Design review of an antibody Fv against a Collinsella leucine-rich repeat protein

The target was a leucine-rich repeat domain-containing protein from Collinsella sp. An271, possibly a single domain of it.

Target sequence (residues cited without a prefix): MHPASSITSLDLSGCPALVSLDCSGNLIESLDLSGLPALERLDCWDNLIESLDVSACPSLWQLYCQGNRIADLTALREWLAQDGRLGAVEPQLAGEGEIEI

Starting Fv (heavy chain H: and light chain L:, each numbered sequentially): VH: EVQLQESGPSLVKPSQTLSLTCSVTGDSDTGGLWSWIRKFPGNKLEYMGYISKGGLRYYHPSLKSRISITRDTSKNQYYLQLNSVTTEDTATYYCARDVLRYWGQGTSVTVSS VL: DIVLTQSPATLSVTPGDSVSLSCRASQSVNDSLHWYQQKSHESPRLLIKYADTRLSGIPSRFSGSGSGTDFTLSINSVETEDFGMYFCQQQLFDPWTFGGGTKLEIK

Predicted structure:
């Protein structure tokens, strides 16, 4: 059973030693990963993220960010194509995930 | 270039502990996974688990109660320990680095009385 | 667990033939499907990652396609060095699982 979640933002500024983050299945619109030099695994699939920058995470080897609203996947596809990288960046809901107010 | 070599016993008796060592050379240790995989007779591959640079561990659910993967960074080695083996643990065991990019040559282990 | 069904189990060909190897997943794995080659007495070698991305150093006669549940590894003009086992593997769902393999052998 997975209770409904209403998390819309996540403050990571106090977590520089964080190694693994699973924030999947929330309502997050942006995720600031600066200051997470030890992060190795990020699961953020099924959120409302519109852009995601993992360049501040030199230890990252796992990224699952499918099911978001990221329109430009160029950098993430290049990241995933590197050796030793694991994850998924597709599909995204940007074209079909437009929400009526 | 990353090179890996498995070592350990080729024959283990049922109920004993299988202990294998993976020796790694040429690795910059930039992250990723230190993995163990096994191939059963009949070409069935099973991903057994990993340890990460930050100490995250993952074990296949069927092995959770009896598997341990550890590292010794000072020796550039990592280890598989599988307790309480049975004849069904007879396989070729591989260590692998990164996300299954670099593999060792494999070591054959037979579990038999 | 995600079951990957590879077919055919054995494929007998003459060098120069073009072949396709199938991998079918029990549910969608998006594009998180990878292909390995294992020749006799060798360790597995990663050929294709994420359904269609060939690793550096892999000959261009190897290509991958598909998404979701149906995937194909194609070898255009098989060479004698290509004979061996081919495995698919998914990395979207825990646990990671491999297909049962296709043996590519000389006719």
């Amino acid at each position: 059973m997975h209770p409904a979640s209403s998390i819309t933002s996540l403050d990571l500024s106090g977590c520089p030693a964080l190694v693994s983050l699973d924030c999947s299945g929330n309502l997050i619109e942006s995720l600031d990963l600066s200051g997470l030099p030890a992060l190795e695994r990020l699961d953020c699939w099924d959120n409302l993220i519109e852009s995601l920058d993992v360049s501040a995470c030199p230890s990252l080897w796992q990224l699952y960010c499918q099911g978001n609203r990221i329109a430009d996947l160029t950098a993430l596809r290049e990241w995933l194509a590197q050796d030793g990288r694991l994850g998924a960046v597709e599909p995204q809901l940007a074209g079909e995930g437009e929400i009526e107010i | 270039e990353v090179q890996l070599q498995e070592s350990g016993p080729s024959l283990v008796k049922p109920s004993q502990t299988l202990s294998l060592t993976c020796s790694v050379t040429g690795d910059s240790d930039t992250g990723g996974l230190w993995s163990w995989i096994r191939k059963f007779p009949g070409n069935k591959l099973e991903y057994m688990g990993y340890i990460s640079k930050g100490g995250l561990r993952y074990y296949h659910p069927s092995l959770k109660s009896r598997i341990s993967i550890t590292r010794d960074t000072s020796k550039n080695q990592y280890y598989l320990q599988l307790n309480s083996v049975t004849t069904e643990d007879t396989a070729t065991y591989y260590c692998a680095r990164d996300v299954l990019r670099y593999w060792g040559q494999g070591t054959s282990v037979t579990v038999s009385s | 667990d995600i079951v990957l069904t590879q077919s055919p189990a054995t494929l007998s060909v003459t060098p120069g033939d073009s072949v396709s190897l199938s991998c079918r997943a029990s549910q969608s794995v998006n594009d998180s499907l990878h292909w390995y080659q294992q020749k006799s007495h060798e360790s597995p070698r990663l050929l294709i990652k994420y359904a269609d991305t060939r690793l550096s150093g892999i000959p261009s006669r190897f290509s991958g396609s598909g998404s979701g549940t149906d995937f194909t590894l194609s070898i255009n003009s098989v060479e004698t060095e290509d004979f061996g086992m081919y495995f698919c593997q998914q990395q979207l769902f825990d646990p990671w699982t491999f297909g049962g393999g296709t043996k590519l052998e000389i006719k």

All structures and binding outcomes here were computed predictions, and none was measured in an experiment.

The first variant changed H:lysine 53 to asparagine in CDR-H2, where the lysine had only grazed Glu40. Following this change, the Fv was predicted to bind far more weakly than the starting design. It could not be placed reliably on the target. Losing a positive charge near the acidic Glu40 may have mattered, but so faint a contact did not explain so large a drop.

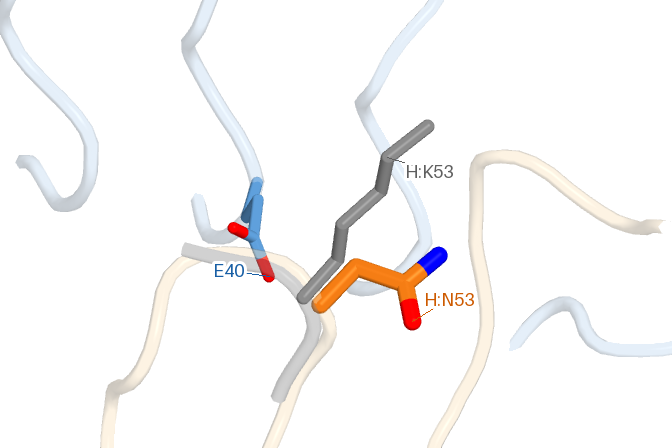
H:lysine 53 to asparagine beside Glu40, with the variant laid onto the earlier design's pose and the old side chain in gray, the new in orange and target residues in blue. In every panel, a dashed line is a polar contact in that particular model; only those that persist from model to model count as bonds in the text.

The next variant changed H:leucine 33 to proline and H:arginine 101 to lysine. The leucine, in CDR-H1, had rested against Trp61, and the arginine, in CDR-H3, had formed a salt bridge with Asp83. Carrying both changes, the Fv was predicted to bind better than the starting design, and both were kept. H:Pro33 still met Trp61, while H:Lys101 preserved the salt bridge and also lay against Asp83. Proline may have stiffened its loop, but this variant could not separate the two effects.

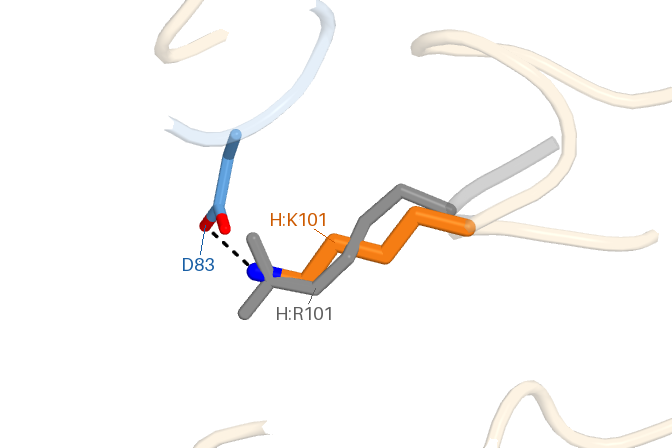
H:arginine 101 to lysine, shown with Asp83.

H:glycine 54 to arginine was then paired with H:lysine 101 to tyrosine. The CDR-H2 glycine had hydrogen-bonded to Glu40 through its backbone, and the lysine had bridged to Asp83. Judged against the best design so far, the pair greatly diminished predicted binding. H:Arg54 kept the backbone bond, added a salt bridge to Glu40 and a hydrogen bond to Ser59, and lay against Val19 and Ala38. H:Tyr101 touched Asp83 but could not pair with its charge. That loss, or strain from replacing a loop glycine, probably outweighed the added contacts.

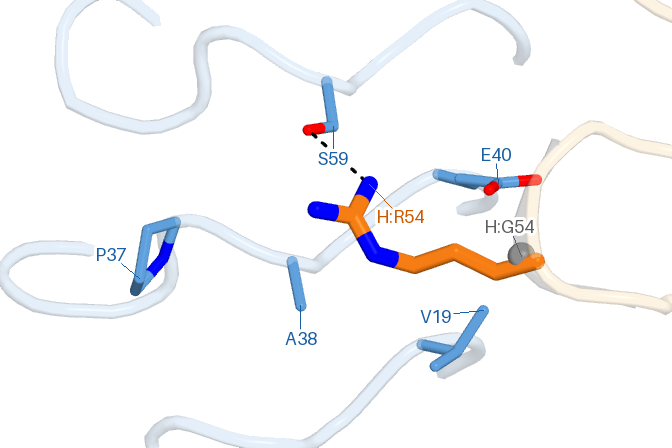
H:glycine 54 to arginine among Val19, Pro37, Ala38, Glu40 and Ser59.

In the framework, L:lysine 49 was changed to phenylalanine. The lysine had hydrogen-bonded to the backbone of Ala81 and, in the best design so far, formed a salt bridge with Asp83. The resulting predicted affinity trailed that design by a wide margin. L:Phe49 found no lasting contact, although H:Thr30 gained a backbone hydrogen bond to Arg85. A bulky, rigid ring may have fitted poorly beside this polar end of a target helix.

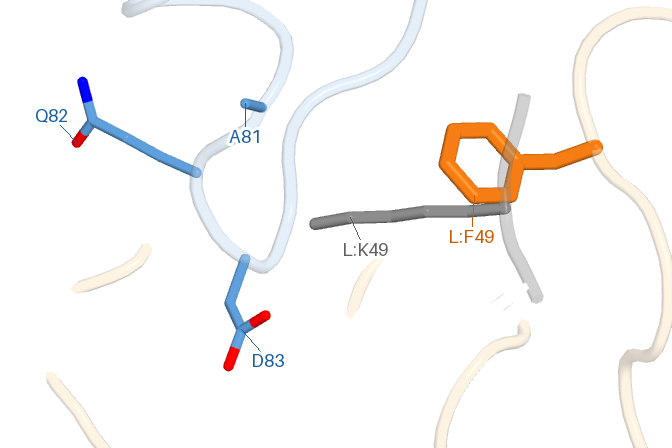
L:lysine 49 to phenylalanine near Ala81, Gln82 and Asp83.

Another variant combined H:proline 33 to glutamate, H:tyrosine 50 to asparagine and L:serine 32 to arginine. Both heavy-chain residues had lain against Trp61, the tyrosine also hydrogen-bonding to Arg41, while the serine had brushed Gly87 and Ala88. Predicted affinity went sharply down, and no dependable pose emerged. Putting polar groups in place of two rings around Trp61 was a plausible cause, though the large arginine could also have interfered.

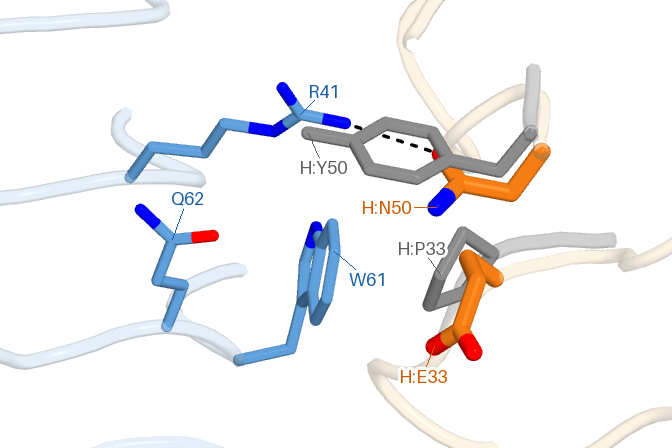
H:tyrosine 50 to asparagine and H:proline 33 to glutamate, with Arg41, Trp61 and Gln62.

In CDR-H3, H:aspartate 98 was changed to alanine at a position in marginal contact with Gly84. Following this change, the Fv was predicted to bind more strongly, and the alanine was carried forward. Its own contact remained marginal, but H:Gly32 gained a backbone-to-backbone hydrogen bond with Gly84, while L:Tyr50 lost its bond to the Arg85 backbone. The likely benefit was removal of a negative charge near the loop carrying Asp83.

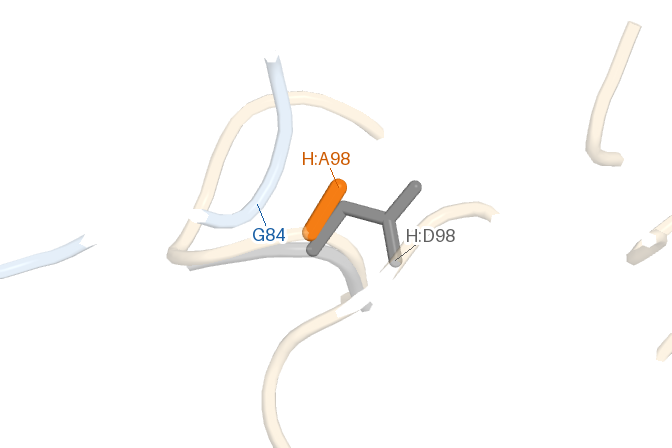
H:aspartate 98 to alanine beside Gly84.

The same position was varied again with H:alanine 98 to arginine, replacing the small residue that skimmed Gly84. Carrying arginine, the Fv was predicted to bind about like the best design so far, so alanine stayed. H:Arg98 lay along Asp83 and Gly84 and made a salt bridge with Asp83, but the H:Gly32 bond disappeared. With H:Lys101 already paired to Asp83, another positive charge may have had little to add.

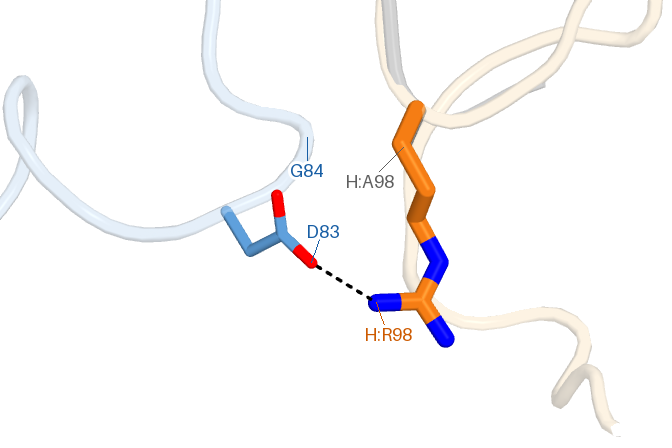
H:alanine 98 to arginine, with Asp83 and Gly84.

In CDR-L3, L:glutamine 91 was changed to methionine. The glutamine had contacted Leu86 and hydrogen-bonded through its backbone to Tyr64. Against the best design so far, this made essentially no difference to predicted binding and was not adopted. Methionine reproduced both interactions, suggesting that the side-chain amide was dispensable. Elsewhere, L:Lys49 stopped resting on Ala81, and L:Asp31 no longer sat close to the like-charged Glu90.

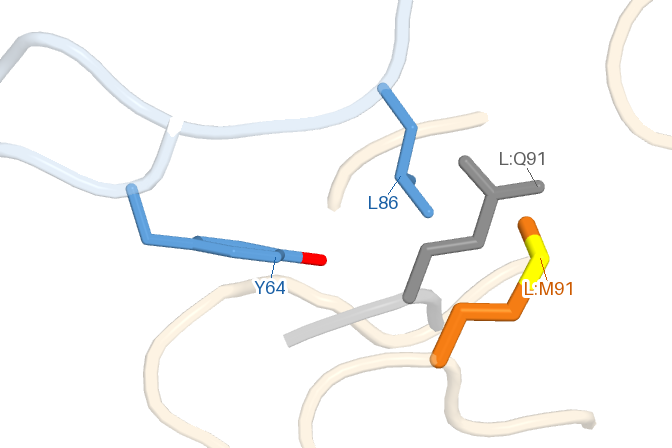
L:glutamine 91 to methionine, with Tyr64 and Leu86.

H:serine 52 to glutamate came together with H:tyrosine 102 to asparagine. The CDR-H2 serine had hydrogen-bonded to Glu40, and the CDR-H3 tyrosine had lightly touched Asp83. The predicted affinity fell far short of the best design so far, and the model gave no trustworthy arrangement of the complex. Replacing a small hydrogen-bond donor with a longer acid facing Glu40 probably caused repulsion, although the tyrosine change may have contributed.

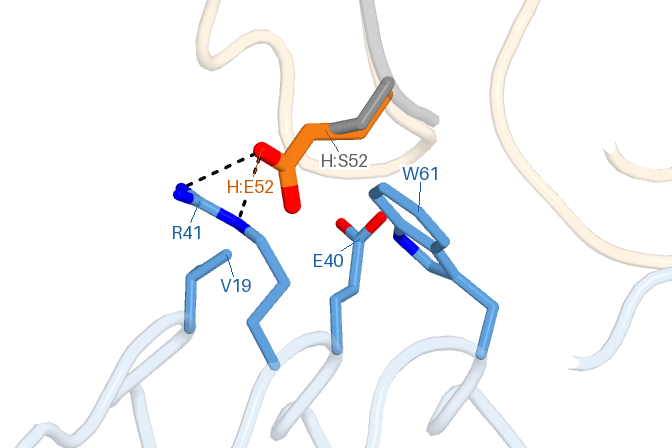
H:serine 52 to glutamate among Val19, Glu40, Arg41 and Trp61.

The following variant changed H:lysine 101 to methionine and L:asparagine 30 to valine. The lysine had paired with Asp83, and the asparagine, in CDR-L1, had rested on Pro91. Predicted affinity went down. H:Met101 still touched Asp83 without a salt bridge, L:Val30 hardly reached Glu90 and Pro91, and the H:Gly32 bond was lost. As with tyrosine at H:101, the result suggested that contact alone could not replace charge, though neither replacement was tested by itself.

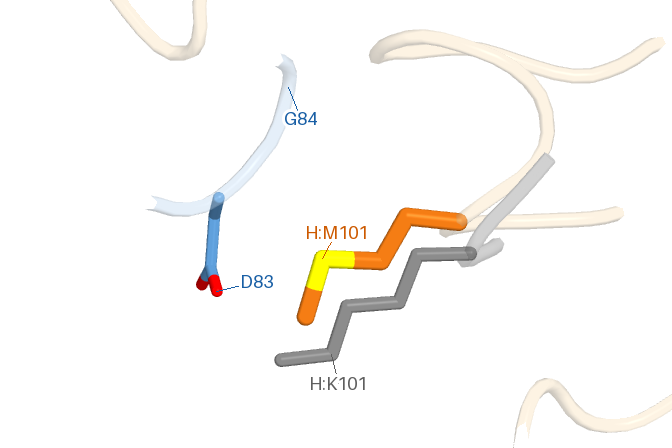
H:lysine 101 to methionine, with Asp83 and Gly84.

In CDR-H1, H:glycine 31 to glutamine was combined with H:glycine 32 to arginine. The first glycine had grazed Gly84, and the second had bonded to its backbone. Following these changes, the Fv was predicted to bind much more weakly. H:Gln31 made only glancing contact with Glu40, Ser59 and Trp61, while H:Arg32 lay against Gly84 and bonded to the Asp83 backbone. Two long side chains may have distorted a loop that closely approached the target.

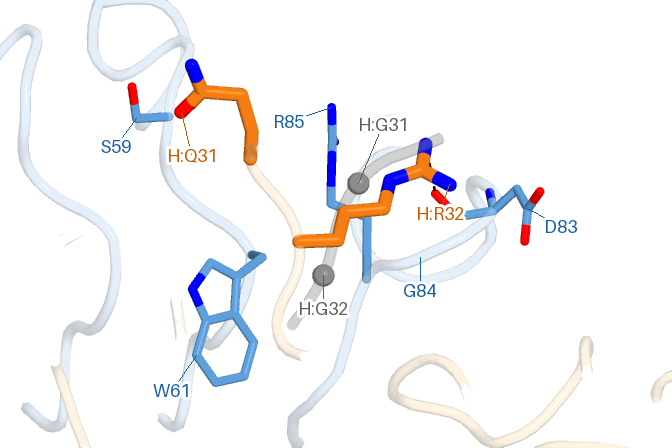
H:glycine 32 to arginine and H:glycine 31 to glutamine, with Ser59, Trp61, Asp83, Gly84 and Arg85.

L:asparagine 30 to leucine was tried with L:leucine 92 to aspartate. The asparagine had rested on Pro91, and the CDR-L3 leucine on Tyr64. Carrying this pair, the Fv was predicted to bind worse than the best design so far. L:Leu30 only brushed Gln66 and Ala88, and L:Asp92 scarcely met Tyr64. L:Tyr50 regained its bond to Arg85, but H:Gly32 lost its bond to Gly84. A short, charged side chain was probably a poor substitute for leucine against the aromatic ring.

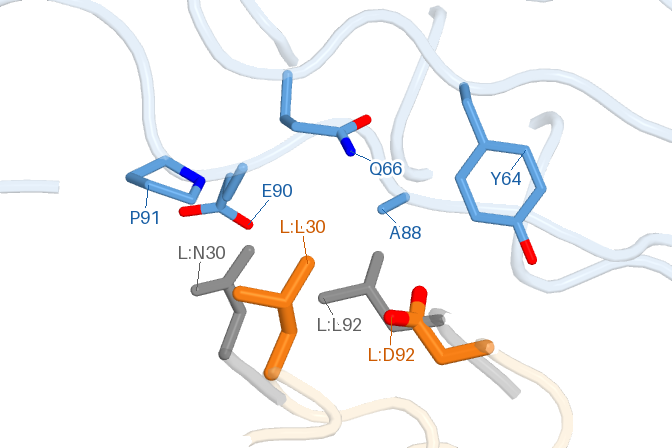
L:asparagine 30 to leucine and L:leucine 92 to aspartate, with Tyr64, Gln66, Ala88, Glu90 and Pro91.

A further variant combined H:glycine 31 to proline, H:proline 33 to asparagine and L:asparagine 30 to leucine. The old residues had touched Gly84 (faintly), Trp61 and Pro91, respectively. Compared with the best design so far, the set left predicted binding about unchanged and was not kept. H:Pro31 settled against Gly84 and Arg85, H:Asn33 and H:Val99 met Trp61, and L:Leu30 contacted Gln66 and Pro91. Gains and losses may have cancelled, but the tolerance of L:Leu30 here pointed toward L:Asp92 as the preceding variant's liability.

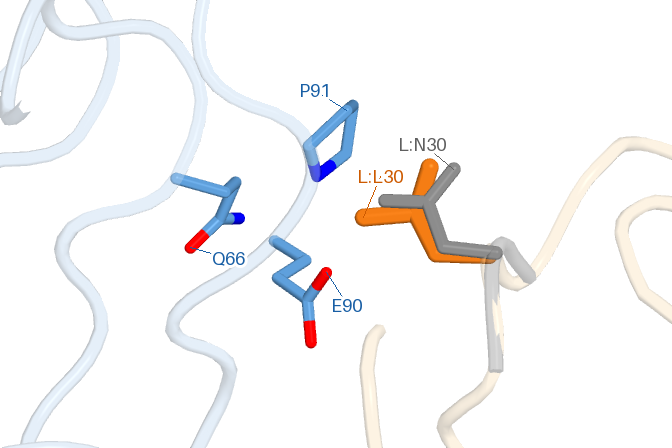
L:asparagine 30 to leucine, with Gln66, Glu90 and Pro91.

Next came H:leucine 56 to aspartate, L:lysine 49 to isoleucine and L:tryptophan 96 to phenylalanine. The CDR-H2 leucine had covered Val19, Ser20 and Arg41, the lysine had bonded to Ala81, and the CDR-L3 tryptophan had lain against Leu86. The predicted affinity roughly equalled that of the best design so far, which stayed in place. L:Phe96 still met Leu86, but L:Ile49 had no lasting contact, H:Asp56 touched Val19 while sitting near the like-charged Glu40, and H:Gly54 lost its bond. New contacts from H:Val99 to Trp61, H:Tyr102 to Asp83 and L:Ser32 to Tyr64 may have compensated. Lost lysine contacts alone therefore seemed insufficient to explain the earlier phenylalanine result at L:49.

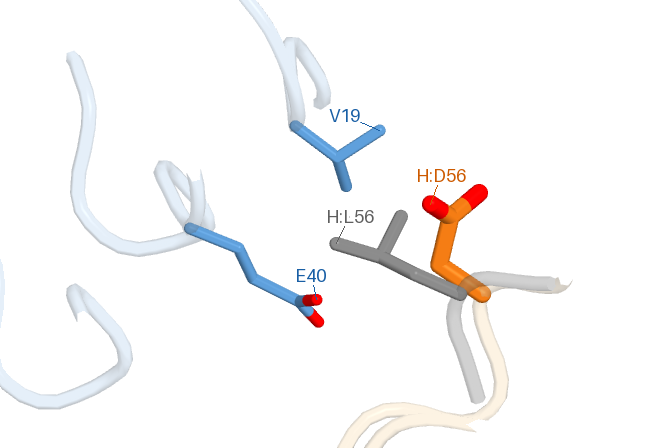
H:leucine 56 to aspartate beside Val19 and Glu40, with the old binder laid onto the new pose.

H:glycine 31 to proline was then combined with H:glycine 55 to aspartate and L:aspartate 94 to glutamate. H:Gly31 had skimmed Gly84, and the other two had made no persistent contact. Predicted affinity went up, and all three changes were carried forward. H:Pro31 again lay against Gly84 and Arg85, H:Asp55 grazed Glu40, and L:Glu94 stayed off the target. H:Leu56 gained contact with Glu40, while the H:Gly32 bond was lost. Proline made the clearest new contact, but it was never tested alone, so the gain belonged to the set.

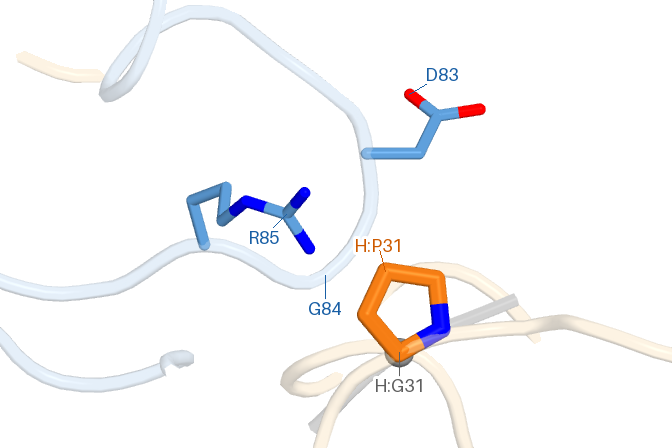
H:glycine 31 to proline, with Asp83, Gly84 and Arg85.

Changing H:lysine 101 to arginine restored the starting residue at the salt bridge to Asp83. Following this change, the Fv was predicted to bind about as strongly as before, and lysine was retained. Arginine kept both the contact and the bridge, and H:Tyr102 added a hydrogen bond to Asp83. Either positive residue appeared to serve, hinting that H:Pro33 had supplied the earlier paired gain, although the background had since changed.

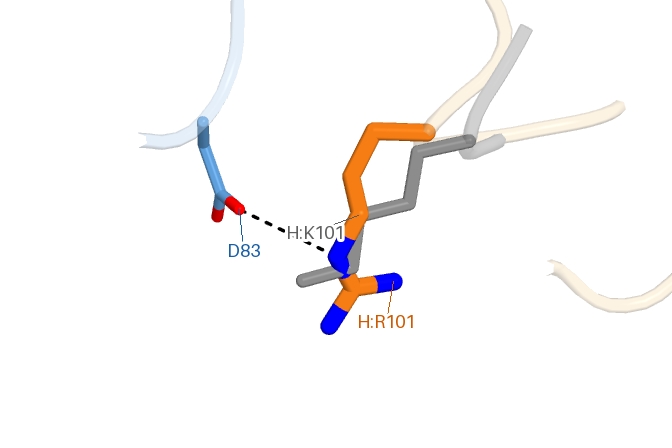
H:lysine 101 to arginine, shown with Asp83.

H:tyrosine 50 to methionine was paired with H:alanine 98 to proline. The CDR-H2 tyrosine had bonded to Arg41 and lain against Trp61, and the alanine had skimmed Gly84. Carrying both, the Fv was predicted to bind worse than the best design so far. H:Met50 retained Trp61 but lost the Arg41 bond, and H:Pro98 rested on Gly84 while H:Pro31 lost that contact. The missing hydroxyl or a constrained CDR-H3 could each have been responsible.

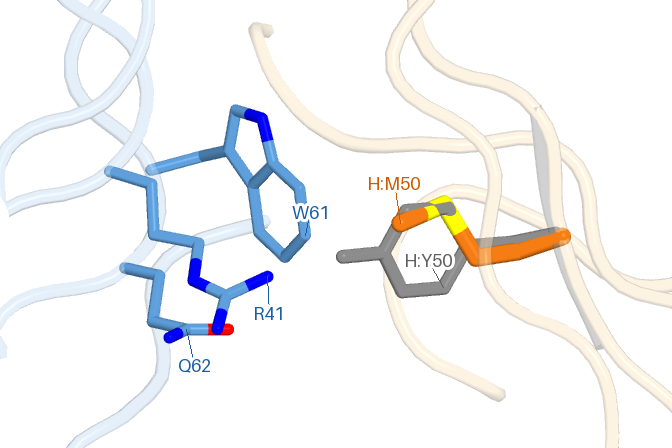
H:tyrosine 50 to methionine, with Arg41, Trp61 and Gln62.

The best design overall carried H:Pro31, H:Pro33, H:Asp55, H:Ala98, H:Lys101 and L:Glu94. It was predicted to bind far better than the starting Fv, with a confidently modelled interface.

Final sequence: VH: EVQLQESGPSLVKPSQTLSLTCSVTGDSDTPGPWSWIRKFPGNKLEYMGYISKGDLRYYHPSLKSRISITRDTSKNQYYLQLNSVTTEDTATYYCARAVLKYWGQGTSVTVSS VL: DIVLTQSPATLSVTPGDSVSLSCRASQSVNDSLHWYQQKSHESPRLLIKYADTRLSGIPSRFSGSGSGTDFTLSINSVETEDFGMYFCQQQLFEPWTFGGGTKLEIK

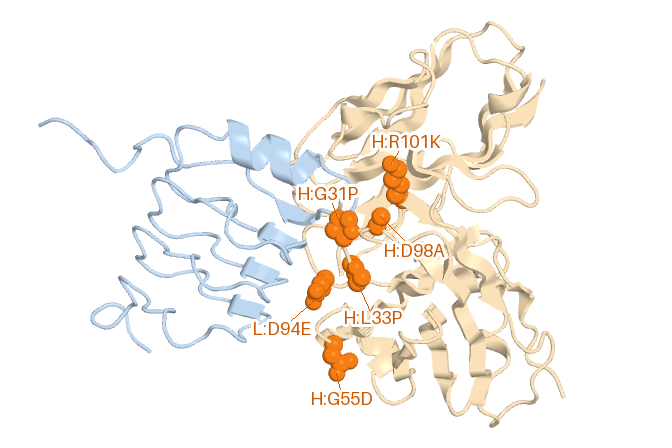
The final complex, with the target in pale blue, the binder in pale orange and side chains that differ from the start as orange spheres.

Around Asp83 and Gly84, the predictions favored lysine or arginine at H:101 and a non-acidic residue at H:98, where alanine was enough. Proline suited H:31, whereas long side chains at H:31 and H:32 together did not. Leu86 was held by H:Val99, L:Gln91 and L:Trp96, with methionine and phenylalanine tolerated at the latter two. L:Tyr50 met Leu80 and Gly87, and Tyr64 appeared to prefer a nonpolar partner such as L:Leu92.

Around Trp61, Arg41 and Glu40, the predictions favored a compact residue at H:33 and tyrosine at H:50, which offered both a ring and a hydrogen bond. They also favored keeping H:Ser52, H:Lys53 and H:Gly54 beside Glu40, with H:Leu56 covering the neighboring surface. The clearest changes to avoid were asparagine at H:53 and phenylalanine at L:49, each costly by itself. Acids at H:33, H:52 and L:92 and uncharged residues at H:101 were suspect on the evidence of combined changes, although acids at H:55 and H:56 were accommodated. Extra contacts and salt bridges alone did not reliably improve predicted binding.